# Side-chain replacements in a minibinder against aminopyrimidine aminohydrolase

The target is aminopyrimidine aminohydrolase from Bacillota.

Target sequence (possibly one domain of the protein): MKFTEEARKKAAPIWDACLNHPFVKGIGDGSLDMEKFKYWVKQDYVYLKDFSRVFALGAAKAKDLATMGTFAKLLDGTLNVEMNLHRKYAAKFGISEEELESETPAPTTQAYTDFLVVHSYSGDLAELMAVLLPCEWGFWEIGTYLKEHGDTSERNPYRDWIEMYSSQEFEEFCRWCIELMDREAEQCPPQKREFLLDIFITSSRYEYLFWEMAYKLERWPV

Starting minibinder sequence: SAHVFFFAMYLRMRLQFLVDVADHGEGVMSDAELDREMRALEGDLEFLLRKVRAEIADAEDAGDDDLARRLRDVRKRVKEFLRTLRDAMRRRQ

Predicted structure:
Amino acid sequence: MKFTEEARKKAAPIWDACLNHPFVKGIGDGSLDMEKFKYWVKQDYVYLKDFSRVFALGAAKAKDLATMGTFAKLLDGTLNVEMNLHRKYAAKFGISEEELESETPAPTTQAYTDFLVVHSYSGDLAELMAVLLPCEWGFWEIGTYLKEHGDTSERNPYRDWIEMYSSQEFEEFCRWCIELMDREAEQCPPQKREFLLDIFITSSRYEYLFWEMAYKLERWPV
Amino acid sequence: SAHVFFFAMYLRMRLQFLVDVADHGEGVMSDAELDREMRALEGDLEFLLRKVRAEIADAEDAGDDDLARRLRDVRKRVKEFLRTLRDAMRRRQ
């Protein structure tokens, strides 16, 4: 069984919980409270800063120039296209650039980004792919589900999110990630494979917690 | 190859944003800045279209039918992106 097939099967209860989360349902039918979406936008911006480091480390760990070049393009795209658009998009919701740049991580964001960076730094490319893959592949599964079953009309203020993560272009990115993960895991001993599965599962739990954090408007209690 | 898929993904993000600004985003950027960004995106889409055409030929020569099909789908999407962008630019005239 391919690593990603086994990992996806093991993660099924977690990914089902994500798909059924009220935040995600609210994106799908347009009912999500705008204050929760704005909170998510700000915390996602904080997340993207550390997420871009994952691509830098992926480039450093790649063993062939094609894979290295792909990670370099992903790093550049995240920093110079995605984050720039994120800042401009935030302004449409009344979030100033100063407000966005001063945003600090909530407890869940801090824990998730530390987990992401630690496993992107500490091991090989397989470990990096295991921590990275749930956010990309998970968004693709949610996006495609909401495209089919949600409200993609102009009445849904969140329709752009659905369109982005159900796009064929995002699908091709996710397929590349899945194929790379399987290739890297094929070279790993059985004990390392179990370690990678644990990372994938924990990263999937953080994806769920990120939705929960945004739905509850999580703050540091102290 | 992965490069054209990722390039298409980022250009779609830019397209989605610029069209939204053109239709709804008064005050988000100046008219001059928007025009400059739309022209830059048009150039990048035209470049991507040339790259995708070359990669389709390479995939067909290699007998990689699945890759060739996926690349032809990207070509169709990039042509749609160009049409959408150009229509939005014309609406601004």

All structures and binding outcomes here are computed by a structure prediction model, and none has been measured in an experiment.

1. Replacing Phe6 with Ile, in helix 1 of the binder, is predicted to be beneficial. The phenyl ring lies against target Thr70, Leu74, Phe173 and Trp176, while isoleucine reaches only Leu74 and Phe173. However, binder His3 now meets target Gly69 and hydrogen bonds to the Thr70 backbone, and binder Arg12 rests against target Glu169. A smaller hydrophobic group may let the helix settle more comfortably. This design becomes the parent sequence, on which further replacements are made.

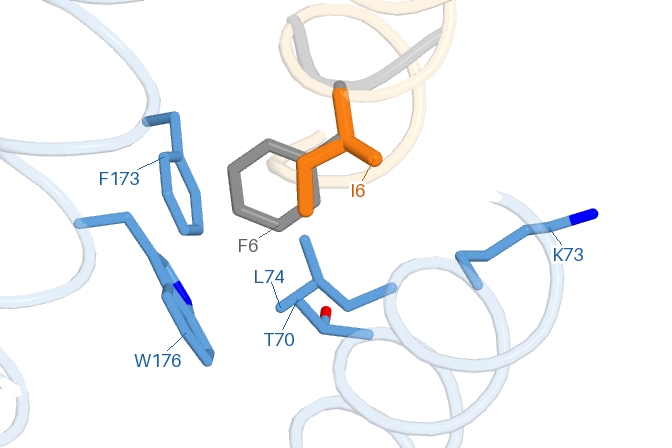
Binder Phe6 to Ile near target Thr70, Leu74, Phe173 and Trp176, with the old side chain gray, the new one orange and target residues blue. The close-ups each come from a single predicted structure, whose polar contacts are dashed; only those that persist from model to model count as bonds in the text.

2. Arg12 to Lys, in binder helix 1, is predicted to be neutral. Arginine touches target Ser167 and forms a salt bridge with Glu169. Lysine keeps Ser167 and adds Met164, but loses the bridge despite its positive charge. Elsewhere, binder Val28 reaches target Lys92, and binder His3 loses its hydrogen bond to target Thr70. These gains and losses may cancel, and the parent sequence keeps Arg12.

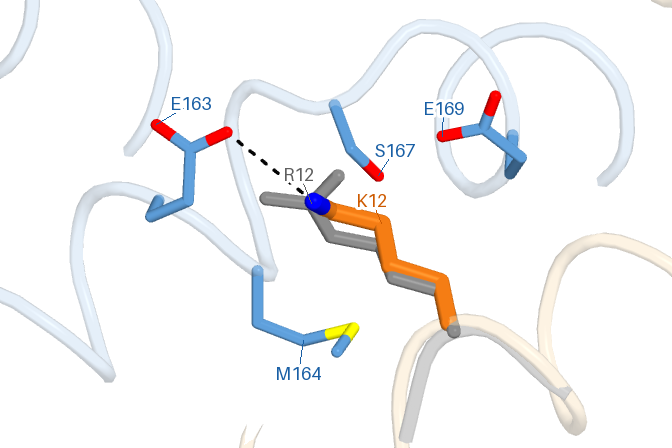
Binder Arg12 to Lys, with target Glu163, Met164, Ser167 and Glu169.

3. Tyr10 to Val and Gln16 to Tyr, both in binder helix 1, are together strongly disfavored by the calculation. In the parent sequence, Tyr10 hydrogen bonds to the backbone of target Leu74 and lies over Gly77 and Val81, whereas Gln16 only grazes the target. The variant cannot be placed reliably, so its contacts are unknown. Valine lacks tyrosine's reach and hydroxyl, but either replacement could be responsible. Neither is kept.

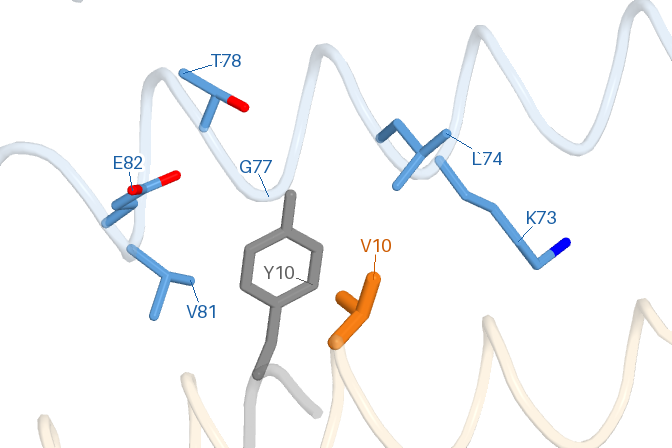
Binder Tyr10 to Val, near target Leu74, Gly77, Thr78 and Val81.

4. The calculation favors Ala2 to Ile, at the start of binder helix 1. Alanine touches only target Trp176, while isoleucine spans Trp176 and Thr70, plausibly burying more nonpolar surface. Binder Ala8, Val28 and Arg70 gain contacts with target Glu169, Lys92 and Gln168, respectively. In exchange, binder His3 loses target Gly69 and its bond to the Thr70 backbone, and binder Ile6 loses target Phe173. Ile2 joins Ile6 in the parent sequence.

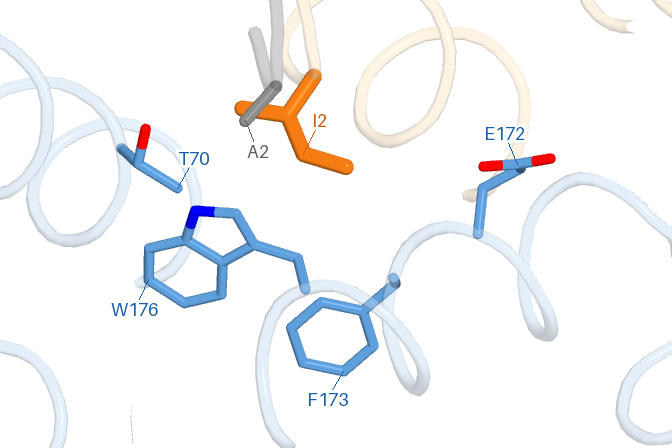
Binder Ala2 to Ile, beside target Thr70, Phe173 and Trp176.

5. Arg14 to Phe, in binder helix 1, is predicted to be deleterious. Arginine rests on target Val81, whereas the ring meets Leu85 instead, and binder Gln16 no longer lies against target Asp160. Arginine has a nonpolar stem that may already serve this patch well, so a more hydrophobic residue need not help. Arg14 stays.

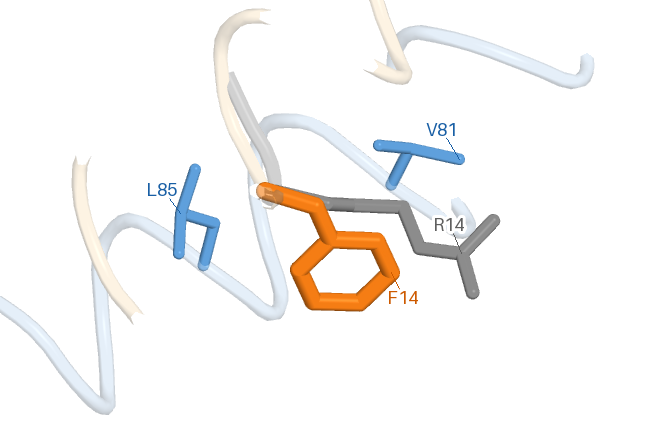
Binder Arg14 to Phe, with target Val81 and Leu85.

6. Met13 to Phe, midway along binder helix 1, is strongly disfavored. Methionine contacts both Glu82 and Met164 of the target, and phenylalanine retains only Met164. Binder Ala8 and Arg12 also lose packing against target Glu169, and Arg12 against target Met164. A rigid ring may fit poorly where a flexible chain lay, disturbing its neighbors. The parent sequence is unchanged.

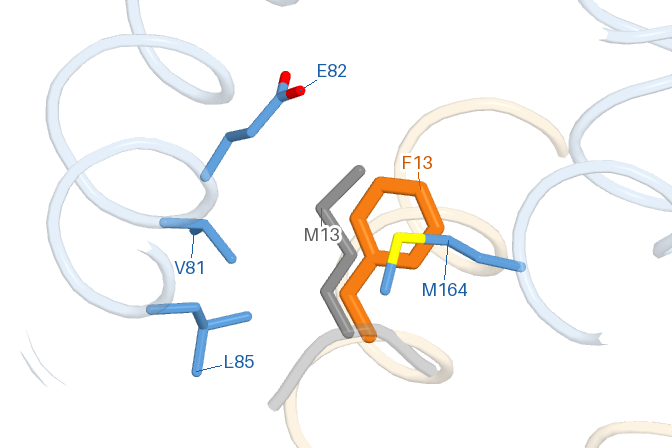
Binder Met13 to Phe, among target Val81, Glu82, Leu85 and Met164.

7. At the same binder position, Met13 to Gly is predicted to be highly deleterious. Without a side chain, the residue gives up target Glu82 and Met164 and merely brushes Leu85. This probably leaves a gap in the interface, and glycine also tends to destabilize helices. The replacement is dropped.

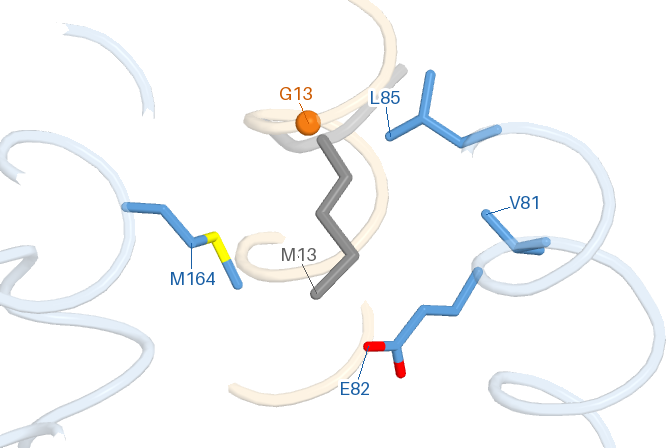
Binder Met13 to Gly, among target Val81, Glu82, Leu85 and Met164.

8. A design combining Phe5 to Asp in binder helix 1 with Glu37 to Arg in helix 2 is strongly disfavored. Beforehand, Phe5 lies against target Glu172, and Glu37 has only marginal contact with target Lys88. No dependable bound arrangement emerges for the variant. Each replacement would bring like charges together, a plausible penalty, but their effects cannot be separated. Both are discarded.

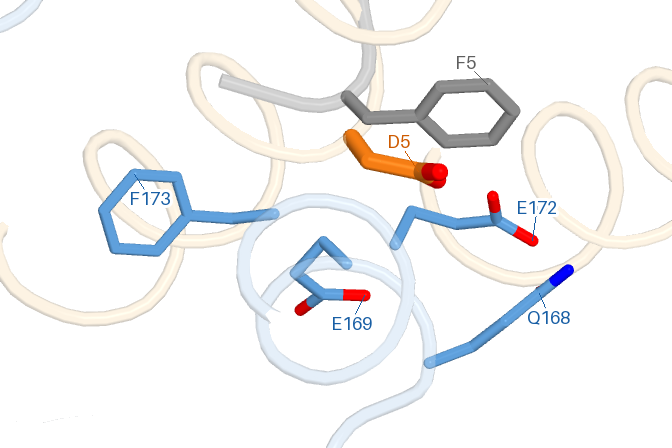
Binder Phe5 to Asp, with the variant laid onto the parent's pose, near target Glu169, Glu172 and Phe173.

9. The calculation disfavors Met13 to Arg in binder helix 1. Arginine preserves the contact with target Met164 and forms a salt bridge with Glu82, but packing is lost between binder Arg12 and target Met164, and between binder Gln16 and target Asp160. The penalty is smaller than for phenylalanine or glycine, suggesting that this site suits a long, flexible chain, preferably an uncharged one. Met13 is retained.

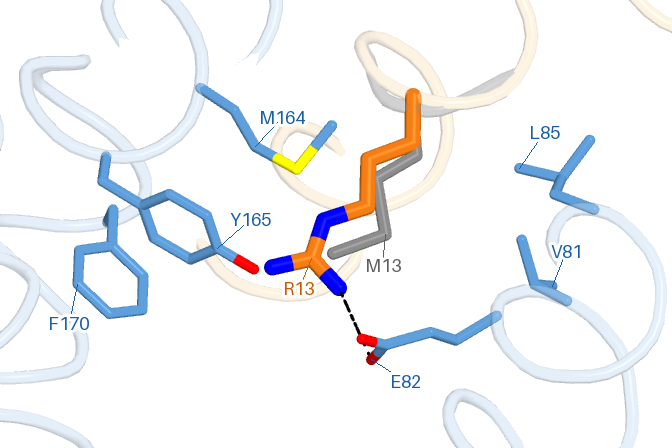
Binder Met13 to Arg, near target Glu82, Leu85, Met164 and Phe170.

10. Met9 to Arg with Arg12 to Leu, about a turn apart on binder helix 1, is predicted to be deleterious. Met9 nestles among target Met164, Glu169, Phe170 and Phe173, and arginine keeps only Glu169 and Phe170. Binder Leu12 still touches target Met164 but loses Ser167 and the Glu169 salt bridge. Putting a charge into a largely hydrophobic cluster may be costly, although this design does not isolate that effect. Neither replacement is carried forward.

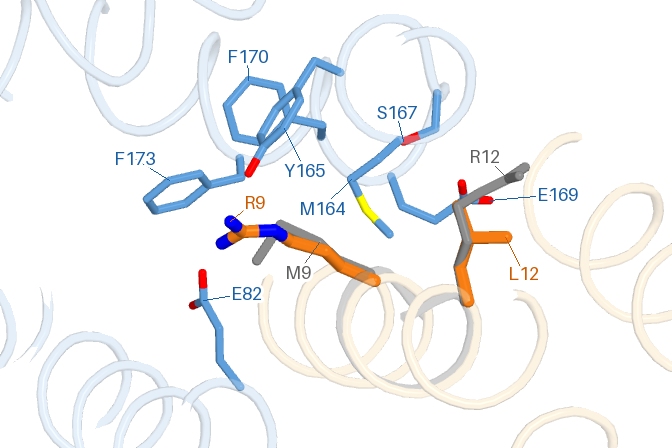
Binder Met9 to Arg and Arg12 to Leu, with target Met164, Ser167, Glu169, Phe170 and Phe173.

11. Val28 to Ala in a binder loop, paired with Arg70 to Met in helix 3, is strongly disfavored by the calculation. Alanine loses valine's contact with target Lys92. Methionine stays against target Glu172, but the salt bridge to it disappears, as does a backbone hydrogen bond with target Gln168. Binder His3, Met9 and Arg12 also lose contacts, while binder Met13 gains target Leu85. Residues outside helix 1 may thus help to seat it. The parent sequence stands.

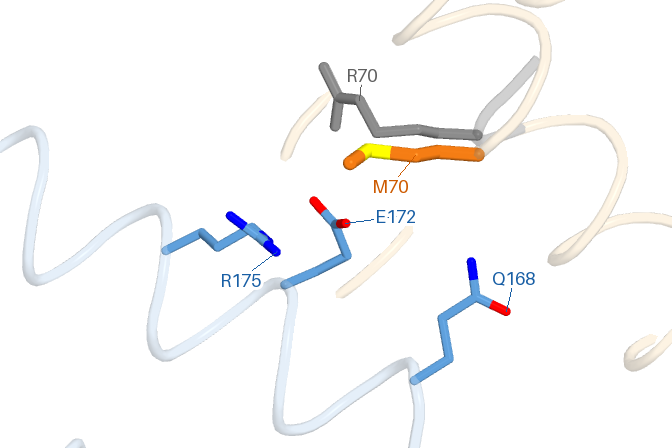
Binder Arg70 to Met, beside target Gln168, Glu172 and Arg175.

12. Gln16 to Lys in binder helix 1 and Arg70 to Val in helix 3 are jointly predicted to be highly deleterious. Lysine trades a hydrogen bond to the backbone of target Asp160 for a salt bridge with that residue. Valine touches target Glu172 but loses arginine's salt bridge and the backbone bond with Gln168. Binder Arg12 and Phe17 lose some packing too. Both designs lacking Arg70 fare badly, which suggests that it matters, though neither changes it alone. The pair is not kept.

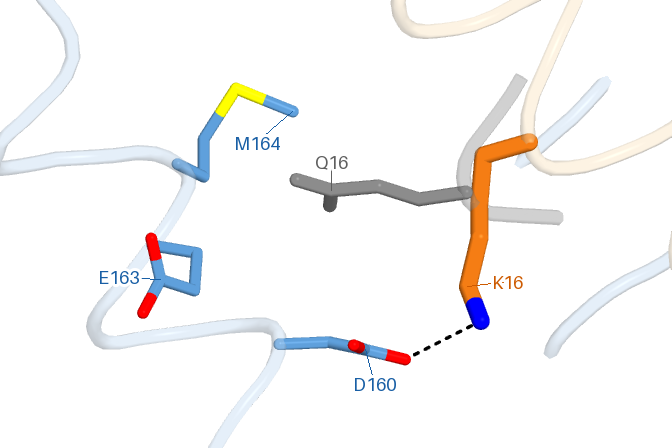
Binder Gln16 to Lys, with target Asp160, Glu163 and Met164.

13. The calculation strongly disfavors Ile6 to Arg together with Tyr10 to Arg, in binder helix 1. Both original residues engage target Leu74, one by nonpolar contact and the other through a hydrogen bond to its backbone. The variant's position on the target is too uncertain to read contacts from. Burying charged groups on this mostly uncharged patch would probably be expensive. Both replacements are set aside.

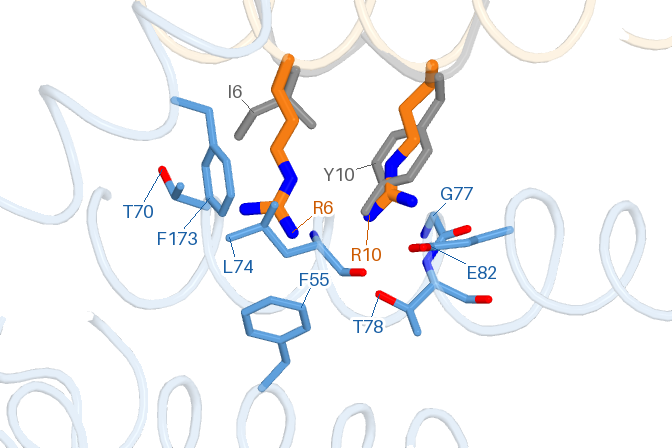
Binder Ile6 to Arg and Tyr10 to Arg, with the variant laid onto the parent's pose, near target Leu74, Gly77, Thr78 and Phe173.

14. Asp73 to Arg, in binder helix 3, is predicted to be beneficial. The short aspartate hardly reaches target Gln168, whereas arginine lies against it. This stretch of the target is acidic, carrying Glu169, Glu171 and Glu172, so the charge reversal may also help, although no new salt bridge appears. Arg73 enters the parent sequence.

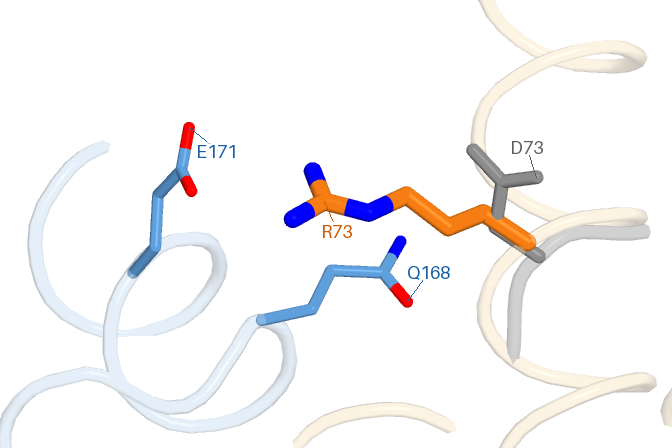
Binder Asp73 to Arg, beside target Gln168 and Glu171.

15. Tyr10 to Phe with Phe17 to Tyr, both in binder helix 1, is disfavored. Phe10 covers target Gly77, Thr78 and Val81 but has no hydroxyl to bond with the Leu74 backbone. Tyr17 keeps the same target partners as before, Leu85, Lys88 and Tyr89. Binder Arg12 gains target Glu163, and binder Arg77 forms a salt bridge with target Glu169. The missing hydrogen bond is a plausible cause, but the added hydroxyl at position 17 could also contribute. The parent sequence remains as it was.

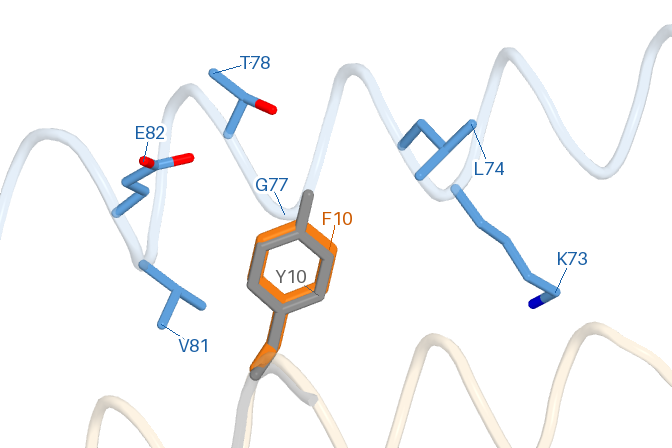
Binder Tyr10 to Phe, near target Leu74, Gly77, Thr78 and Val81.

16. Ile6 to Leu, in binder helix 1, is predicted to be deleterious. Leucine keeps target Leu74 and adds Phe173, while binder Arg12 and Arg77 again gain target Glu163 and Glu169, respectively. These contacts do not explain the result. Since isoleucine outranks both leucine and phenylalanine, its branching close to the backbone may suit the site. Ile6 stays.

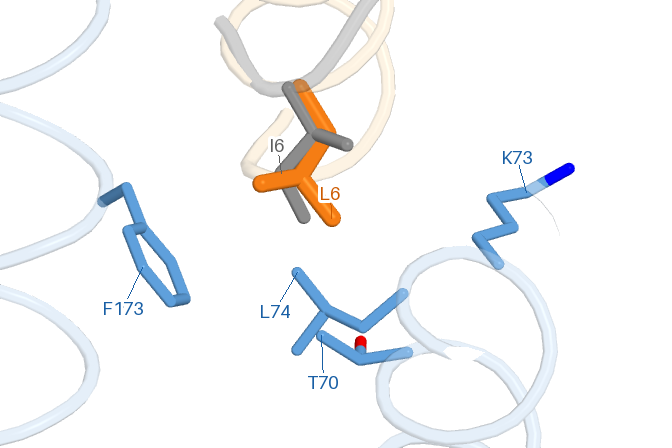
Binder Ile6 to Leu, with target Thr70, Lys73, Leu74 and Phe173.

17. Tyr10 to Asp, in binder helix 1, is disfavored by the calculation. Aspartate still touches target Val81 but loses Gly77 and the hydrogen bond to the Leu74 backbone. Binder Arg12 loses target Ser167, while binder Arg77 gains the bridge to target Glu169. A short carboxylate apparently cannot stand in for a ring that both covers the target helix and presents a hydroxyl to it. Tyr10 is retained.

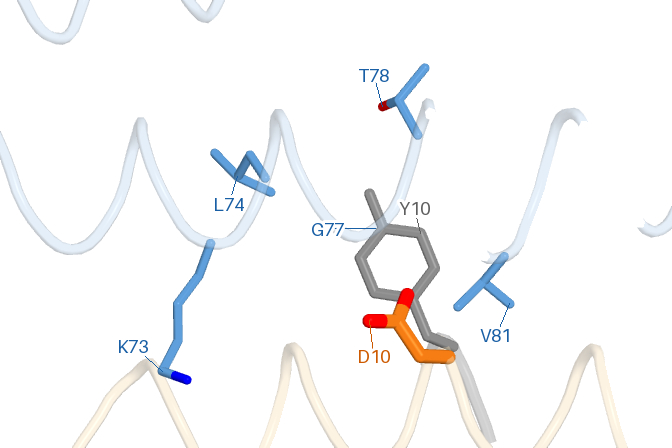
Binder Tyr10 to Asp, near target Leu74, Gly77, Thr78 and Val81.

18. Phe7 to Asp in binder helix 1 and Val74 to Leu in helix 3 are together predicted to be beneficial. Phe7 has no consistent partner, whereas Asp7 forms a salt bridge with target Lys73. Binder residue 74 makes a backbone hydrogen bond with target Gln168 in either form. Binder Ile6 gains target Lys73, binder Arg77 bridges to target Glu169, and binder Arg12 shifts its packing from target Ser167 and Glu169 to Glu163. The new charge pairs may explain the gain, but neither replacement is tested alone. Both are kept.

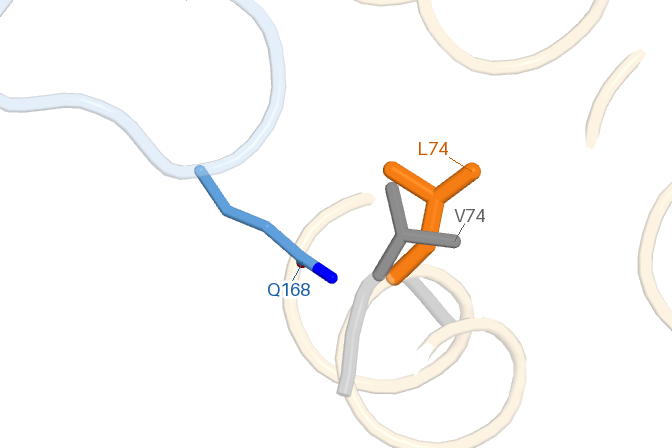
Binder Val74 to Leu, beside target Gln168.

Design 18 is the best overall, carrying Ile2, Ile6, Asp7, Arg73 and Leu74 as replacements. The calculation strongly favors it over the starting sequence and predicts its interface with confidence.

Final sequence: SIHVFIDAMYLRMRLQFLVDVADHGEGVMSDAELDREMRALEGDLEFLLRKVRAEIADAEDAGDDDLARRLRRLRKRVKEFLRTLRDAMRRRQ

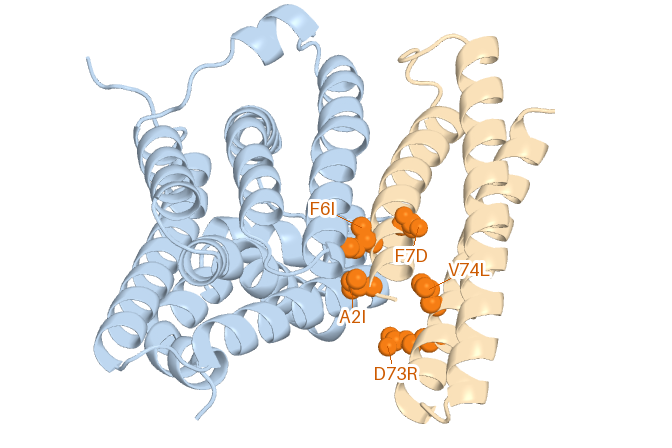
The final complex, with the target pale blue, the binder pale orange and the side chains that differ from the start as orange spheres.

The predictions favor a binder whose first helix presents a closely fitted, largely hydrophobic face. Isoleucine suits position 2, against target Thr70 and Trp176, and position 6, against target Lys73 and Leu74. Tyrosine at 10 supplies a ring and a hydrogen bond to the target backbone, and flexible methionine at 13 reaches target Glu82 and Met164. Binder Phe5, Met9 and Phe17 complete this face, although they are varied only in pairs of replacements.

Around that face, the predictions favor complementary charge. Binder Asp7 and Asp20 pair with target Lys73 and Lys92, while arginines at binder positions 12, 70, 73 and 77 face the acidic target stretch from Gln168 to Glu172. Lysine is tolerated at 12.

The calculation argues against Phe or Leu at binder position 6, Asp at 10, Phe, Gly or Arg at 13, and Phe at 14. With less certainty, the paired replacements also argue against removing Arg70 or placing charges at binder positions 5, 6 and 9.